Target: S-adenosylmethionine decarboxylase from Rhizobiaceae (possibly one domain of it).

Target sequence: MGELRSHRLSAVVSAPDEILNASADSLLTLARQAVADAELTTISWAKADFEPQGASIILLLQESHVALHAWPEYGKLTVDIHVCDFNRDNLGRARQVAEALSFADRYPDNRGLWSVQTMRGDGP

Starting binder sequence: DEQVSKESWEKLIDIVEKYRANPTIKKILKRSLEKGRRSKDFVKMVKEFYSSDPKLKKALAKIKV

Folding the sequences together gives this model.
């Protein structure tokens, strides 16, 4: 008998040009490193480069997903992180991923742009 | 995934810090060092990020991958 919880952390943040203009392969590499360092496990992934610019990636995790969308024309990176708790509290791990992808040292206002939501449900 | 030596990773941190390239990348490099995750692909990514900056490109070329 356990409580099902999920955590969603999402933002549209300002990001440096090297991130916004990165290939999908580079965005994927960045995201995979951040996720692994937070002790989350990537199962699978998808990526796309767009014309004339921009890229998107999504990582399927053992406990849900991480998605990045780079919008060079707007100077913005969309970040979506969704993790579920099962035997452990993953909010801290999700926050570690969010910090690694926040770029808040260069863009301090990004800190206020994050939405954090925890949703709960009881198991059978 | 292939890894670079600890020495190469630490040199990468020093270069990113010395040239003030990207504070977020520096933080990731330090955390990854603590976790023992010195991905060769991450090194290649950093080299690509700064391939248009002559000083950083020259310094990063010294990192053995």

Every structure and every binding outcome below was computed; none was measured in an assay.

## Candidate 1: Lys11→Leu

Flag on Lys11→Leu: possible no-op for affinity, by prediction. The incumbent, here the starting design, stayed in place. Position 11 lies in the binder's helix 1, and neither the lysine nor the leucine made a steady contact with the target. Exchanging a charged side chain for a greasy one therefore probably changed little at the interface. The only recorded loss was elsewhere, where binder Ile28 no longer packed on target Ala100.

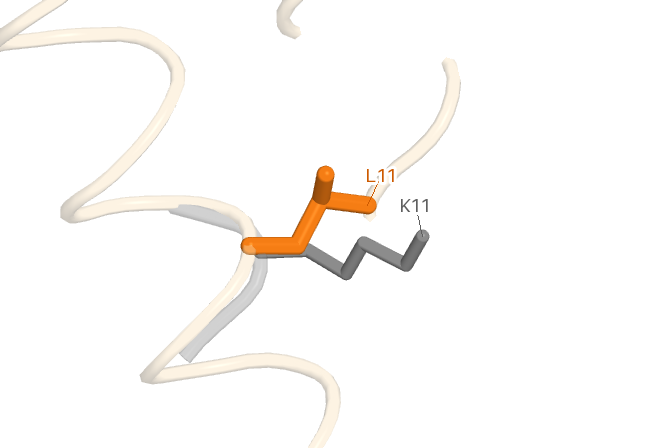
Close-up of Lys11→Leu, old side chain gray and new one orange; no target residue, which would be blue, is close enough to be drawn. Here and below, any dashes link polar atoms that lie close in one sampled model; the discussion ignores those that don't recur across predictions.

## Candidate 2: Ser32→Gly

It seems that the Ser32→Gly variant would bind the target much less strongly than the incumbent, which was retained. Ser32, in helix 2 of the binder, had hydrogen-bonded to target Gln33 and Asp37. Glycine has no side chain with which to replace those bonds, and the model no longer placed the binder reliably. The lost polar contacts are a likely reason for the large predicted drop.

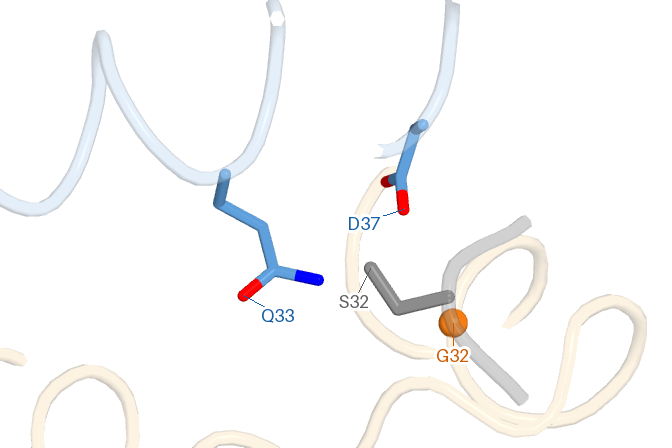
Close-up of Ser32→Gly, with target residues Gln33 and Asp37.

## Candidate 3: Lys27→Gln

Against the target, the Lys27→Gln variant was predicted to perform far worse than the incumbent, so the lysine was kept. In helix 2, Lys27 had packed against target Asp105 and formed a salt bridge with it. Glutamine is polar but uncharged, so it could not keep that salt bridge. No dependable bound arrangement emerged from the model, and the missing positive charge probably contributed.

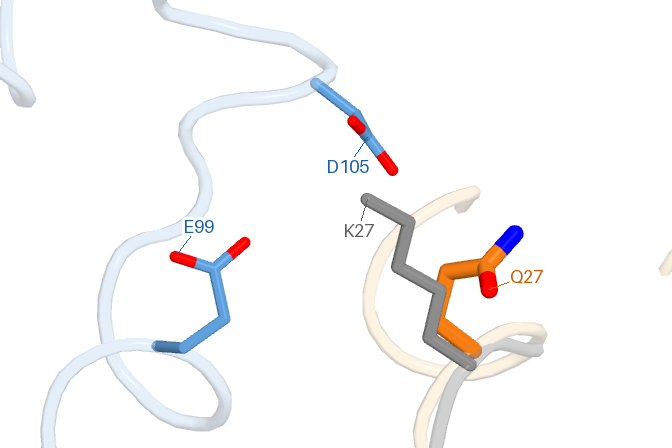
Close-up of Lys27→Gln, with target residues Glu99 and Asp105.

## Candidate 4: Ile25→Val

The binder with Ile25→Val was predicted to underperform the incumbent by a wide margin, and the substitution was dropped. Ile25, in helix 2, had only a marginal contact with target Leu30; the shorter valine had no steady one. Binder Lys27 also stopped packing on target Asp105. Valine's smaller nonpolar surface may have mattered, but such modest contact changes do not fully explain so large a loss.

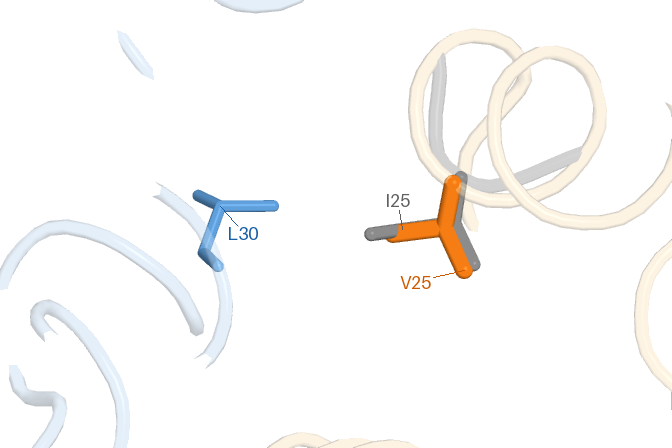
Close-up of Ile25→Val, with target residue Leu30.

## Candidate 5: Ile28→Met

Shown here is the binder carrying Ile28→Met, which was predicted to match the incumbent in binding the target. The incumbent was unchanged. Ile28, in helix 2, had packed on target Ala100, whereas methionine packed on target Leu30, Gln33 and Ala34. Meanwhile, binder Phe42 lost its packing on Leu30. One nonpolar side chain had replaced another, and the new contacts may simply have offset those lost.

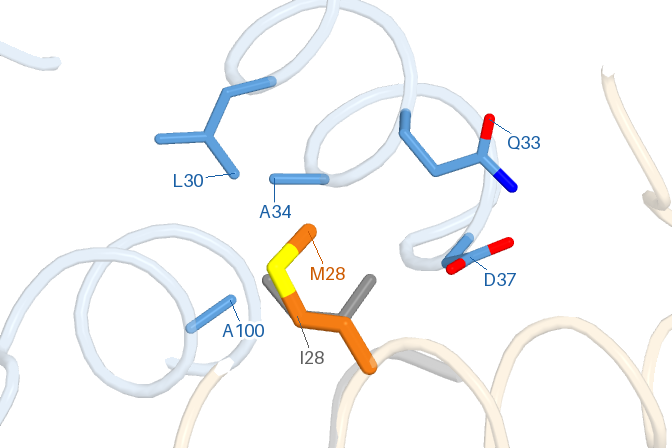
Close-up of Ile28→Met, with target residues Leu30, Gln33, Ala34, Asp37 and Ala100.

## Candidate 6: Pro23→Gly

Flag on Pro23→Gly: possible affinity gain, by prediction. This candidate became the new incumbent. Pro23, in helix 2 near the preceding loop, had packed on target Asp105; glycine kept only a slight contact there. Binder Lys27 lost its packing on Asp105 as well, but the side chain of binder Thr24 gained a hydrogen bond to the backbone of target Phe103. Removing the bulk at position 23 may have made room for that polar contact.

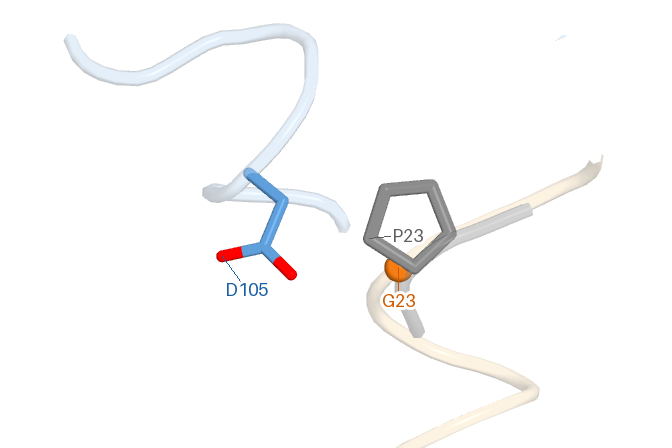
Close-up of Pro23→Gly, with target residue Asp105.

## Candidate 7: Asn22→Tyr

It seems that the Asn22→Tyr variant would bind the target far less strongly than the incumbent, which remained the Pro23→Gly design. Asn22 sits in the loop before helix 2, where it had hydrogen-bonded to target Glu18. With tyrosine in its place, the model gave no trustworthy position for the binder on the target. The much larger aromatic side chain was probably hard to accommodate.

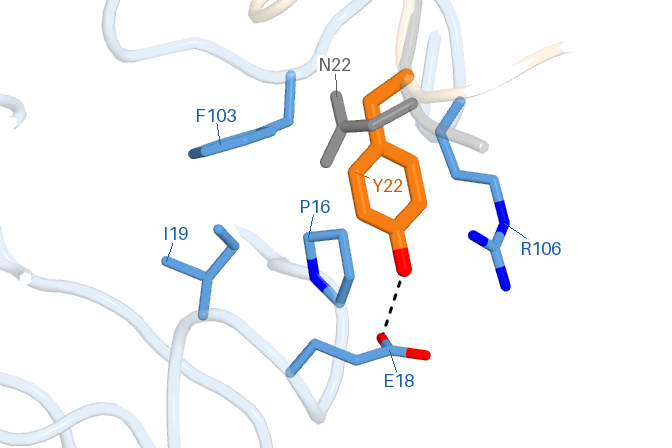
Close-up of Asn22→Tyr, with target residues Pro16, Glu18, Ile19, Phe103 and Arg106.

## Candidate 8: Asn22→Ser

Against the target, the Asn22→Ser variant was predicted to perform better than the incumbent, and it was carried forward. The loop residue gave up its hydrogen bond to target Glu18 and made only a faint contact with target Asp105. Two other hydrogen bonds disappeared: one from the backbone of binder Ala21 to target Arg106, and one from binder Tyr50 to Glu18. However, binder Lys27 was no longer close to the like-charged target Arg111. Relief of that repulsion may have helped, though the contacts alone do not settle the matter.

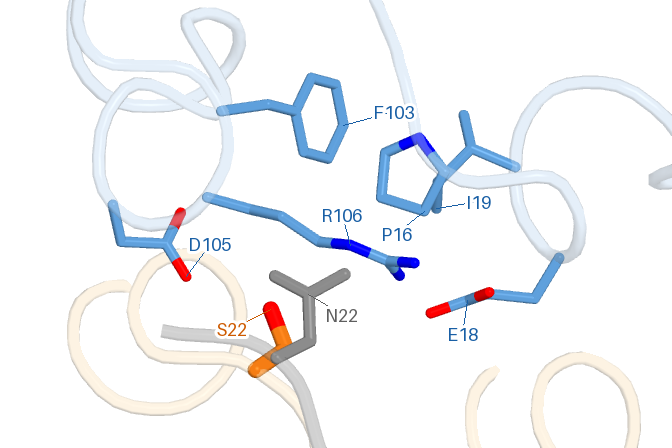
Close-up of Asn22→Ser, with target residues Pro16, Glu18, Ile19, Phe103, Asp105 and Arg106.

## Candidate 9: Ser51→Ala

The binder with Ser51→Ala was predicted to match the incumbent, which stayed as it was. Ser51 lies in a loop after helix 3 and had no steady contact with the target; nor did alanine. Losing a small polar group probably mattered little because the position was not part of the interface.

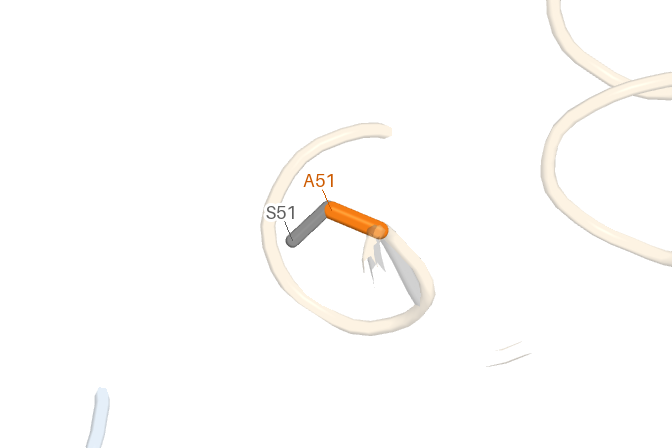
Close-up of Ser51→Ala; no target residue is close enough to be drawn.

## Candidate 10: Arg31→Ser

Shown here is the binder carrying Arg31→Ser, which was predicted to underperform the incumbent badly in binding the target. The arginine was retained. In helix 2, Arg31 had packed on target Asp37, hydrogen-bonded to that residue's backbone and also hydrogen-bonded to target Gln96. Serine kept only a glancing contact with Asp37, and binder Arg37 lost its salt bridge with target Glu39. Serine is probably too short, and lacks the positive charge, to do arginine's work beside this acidic residue.

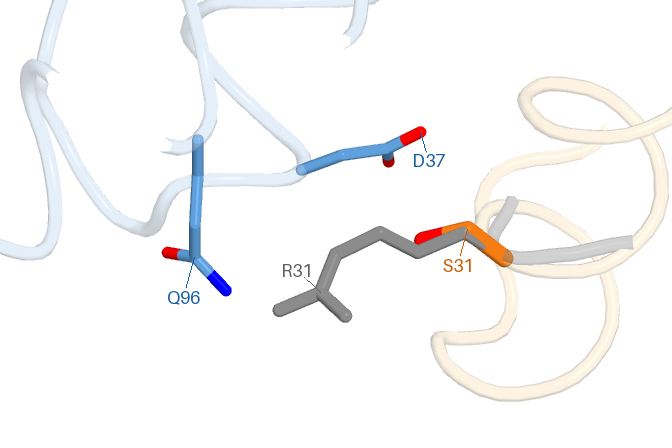
Close-up of Arg31→Ser, with target residues Asp37 and Gln96.

## Candidate 11: Phe49→Lys

Flag on Phe49→Lys: possible affinity loss, by prediction. The incumbent was kept. Phe49, in helix 3, had packed on target Glu18, Ile19 and Ala22; lysine made only a weak contact with Glu18, and the whole binder shifted. In the new placement, binder Ser22 hydrogen-bonded to Glu18, Thr24 packed on Ile19 and Lys27 packed on target Asp105. Hydrogen bonds from Gly23 and Thr24 to Asp105 were lost. A charged side chain was probably a poor substitute for a nonpolar one beside Ile19 and Ala22.

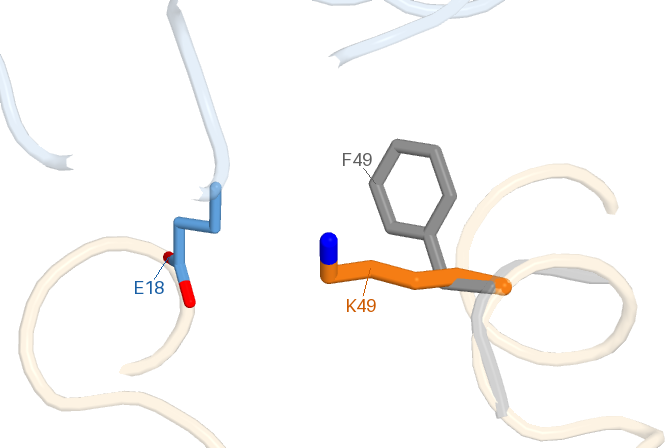
Close-up of Phe49→Lys, with the old binder laid onto the new pose and target residue Glu18 drawn.

## Candidate 12: Lys35→Arg

It seems that the Lys35→Arg variant would bind the target about as strongly as the incumbent, which was left unchanged. Lys35, in helix 2, had formed a salt bridge with target Glu39. Arginine instead packed on target Asp37 and hydrogen-bonded to its backbone, while binder Arg37 lost its own salt bridge with Glu39. Both side chains are positively charged, which probably suits this acidic patch either way.

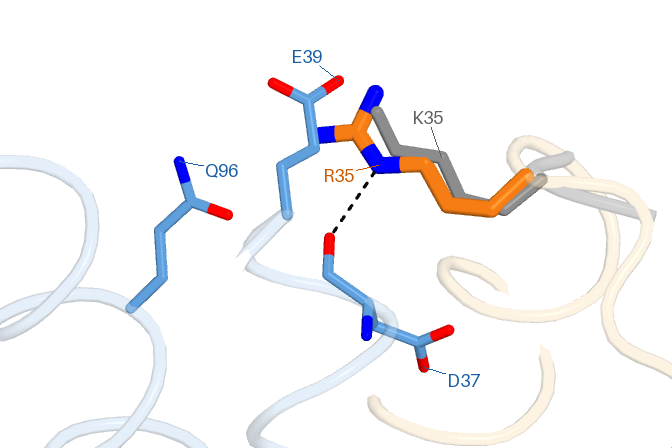
Close-up of Lys35→Arg, with target residues Asp37, Glu39 and Gln96.

## Candidate 13: Glu48→Ser

Against the target, the Glu48→Ser variant was predicted to perform on par with the incumbent, and it was not carried forward. In helix 3, Glu48 had hydrogen-bonded to target Ser23, including its backbone, and to target Ser26. Serine retained only a slight contact with Ser26, but binder Phe49 gained packing there. That nonpolar contact may have compensated for the lost hydrogen bonds.

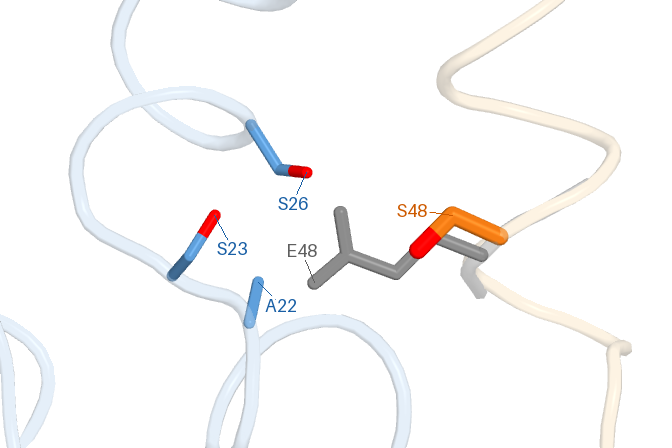
Close-up of Glu48→Ser, with target residues Ala22, Ser23 and Ser26.

## Candidate 14: Ser22→His

The binder with Ser22→His was predicted to underperform the incumbent, so serine stayed at this loop position. Serine had made only a faint contact with target Asp105. Histidine packed on target Pro16 and hydrogen-bonded to target Glu18, and binder Thr24 gained packing on target Ala100. Against this, binder Tyr50 lost its packing on Glu18. The contacts do not account for the predicted loss, though the larger side chain may have been a burden.

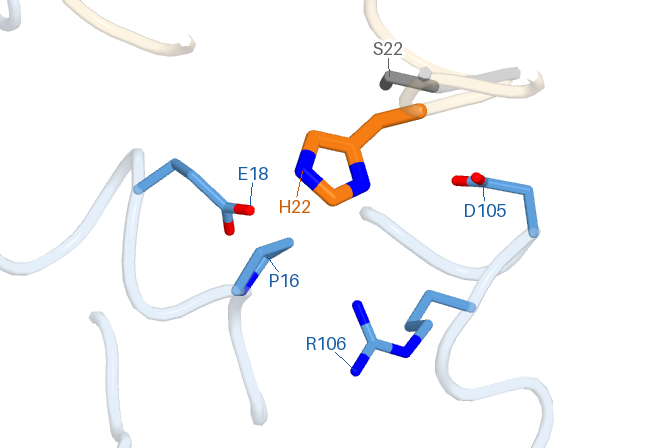
Close-up of Ser22→His, with target residues Pro16, Glu18, Asp105 and Arg106.

## Candidate 15: Phe42→His

Shown here is the binder carrying Phe42→His, which was predicted to underperform the incumbent greatly in binding the target. The phenylalanine was kept. In helix 3, Phe42 had packed on target Thr29, Leu30 and Gln33. Once it was replaced, the model could not dock the binder with any confidence. Histidine is aromatic too, but smaller and more polar, so it was probably a poorer partner for Leu30.

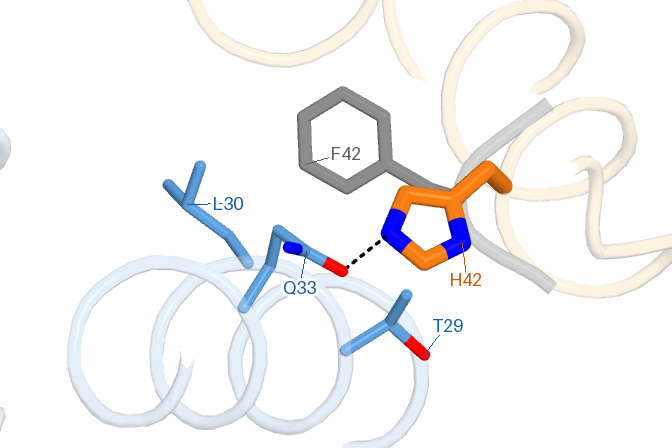
Close-up of Phe42→His, with target residues Thr29, Leu30 and Gln33.

## Candidate 16: Gly23→Met

Flag on Gly23→Met: possible affinity loss, by prediction. Glycine remained in the incumbent. The backbone of Gly23, in helix 2, had hydrogen-bonded to target Asp105; methionine packed on Asp105 without that bond. Binder Tyr50 gained a hydrogen bond to target Glu18, but the predicted balance was still unfavorable. Packing a nonpolar side chain against a charged residue was probably a poor trade for the hydrogen bond.

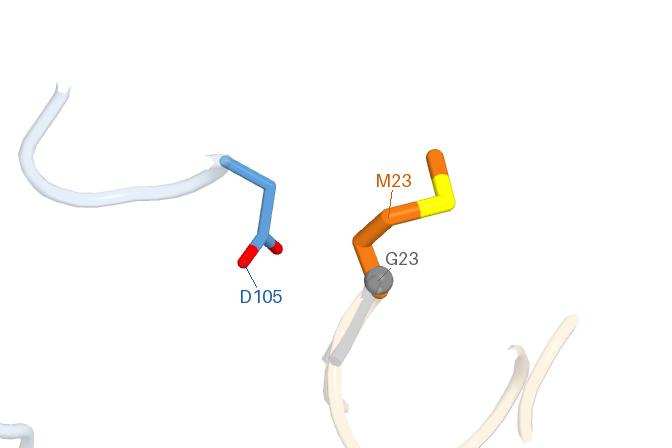
Close-up of Gly23→Met, with target residue Asp105.

## Candidate 17: Arg37→Ile

It seems that the Arg37→Ile variant would bind the target far less strongly than the incumbent, which kept its arginine. Arg37 sits in the loop between helices 2 and 3, where it had packed on target Ala36 and Asp37 and formed salt bridges with Asp37 and Glu39. Isoleucine kept the packing on Ala36 and the backbone hydrogen bond to target Gln33, but lost the rest. Binder Glu48 also lost a hydrogen bond to target Ser23. Loss of the positive charge beside two acidic residues is the likeliest reason.

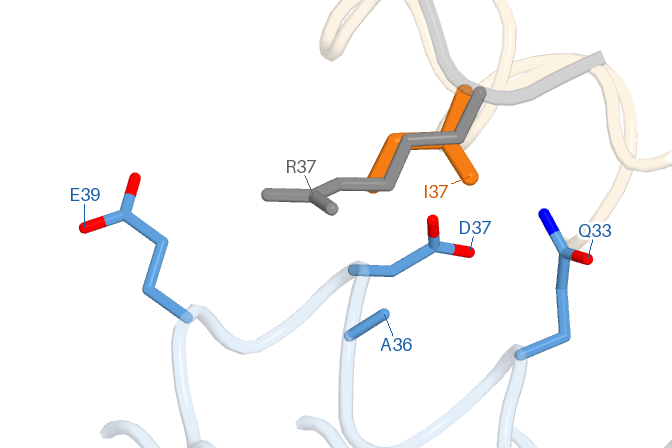
Close-up of Arg37→Ile, with target residues Gln33, Ala36, Asp37 and Glu39.

## Candidate 18: Phe49→Leu

Against the target, the Phe49→Leu variant was predicted to perform better than the incumbent, and it replaced it. In helix 3, leucine kept the packing on target Glu18 and Ile19 but lost the contact with target Ala22. Hydrogen bonds from binder Arg31 to target Gln96 and from binder Glu48 to target Ser23 also disappeared. The listed contacts therefore do not explain the gain; a smaller nonpolar side chain may simply fit better here.

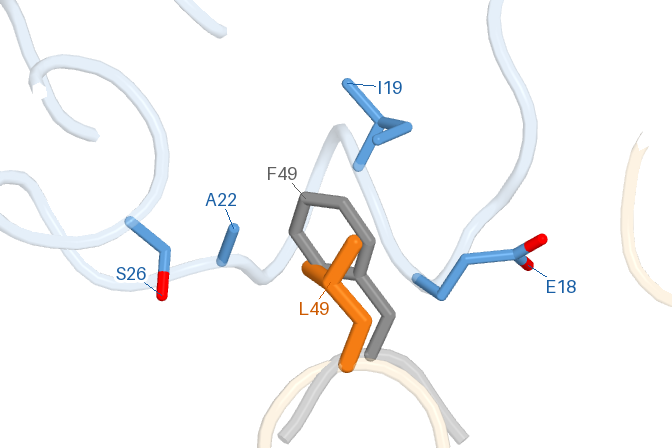
Close-up of Phe49→Leu, with target residues Glu18, Ile19, Ala22 and Ser26.

## Final design

The Phe49→Leu candidate was the best overall. It combined Pro23→Gly, Asn22→Ser and Phe49→Leu, and was predicted to bind far more strongly than the starting design.

Final binder sequence: DEQVSKESWEKLIDIVEKYRASGTIKKILKRSLEKGRRSKDFVKMVKELYSSDPKLKKALAKIKV

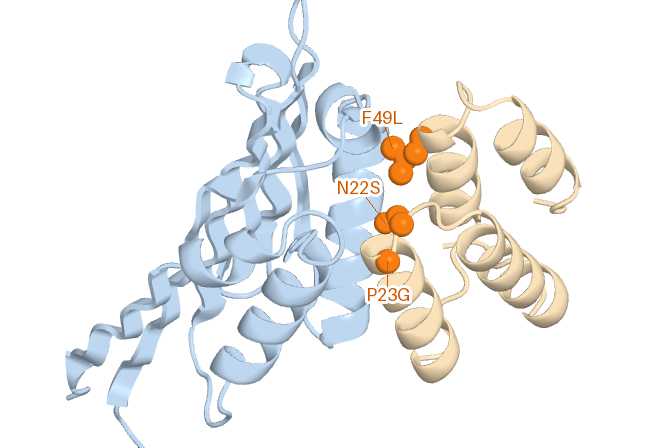
The whole final complex, target pale blue and binder pale orange, with the side chains that differ from the start shown as orange spheres.

## What this target wants from a binder

The predictions favored positive charge opposite target Asp37 and Glu39. Arginine was strongly preferred to serine at position 31 and to isoleucine at 37, while lysine and arginine were about equal at 35. Ser32, which hydrogen-bonds to target Gln33 and Asp37, should keep its side chain. Lys27 was also favored over glutamine, but that was tested only in the starting design, and its contact with Asp105 was absent from the final one.

Nonpolar side chains suited the neighboring surface. Phenylalanine was strongly favored over histidine at 42, against Thr29, Leu30 and Gln33. At 49, beside Glu18 and Ile19, leucine was favored over phenylalanine, and lysine fared worse than phenylalanine. Isoleucine was favored over valine at 25, while isoleucine and methionine were equivalent at 28.

Near Asp105, small residues did best: serine at 22 rather than asparagine, histidine or tyrosine, and glycine at 23 rather than proline or methionine. Extra contacts there did not guarantee a better prediction.

Positions 11 and 51 tolerated their substitutions, as did 48, despite its hydrogen bonds. Thr24, Met45 and Tyr50 also touch the target in the final model, but their side chains were never varied, so their preferences remain open.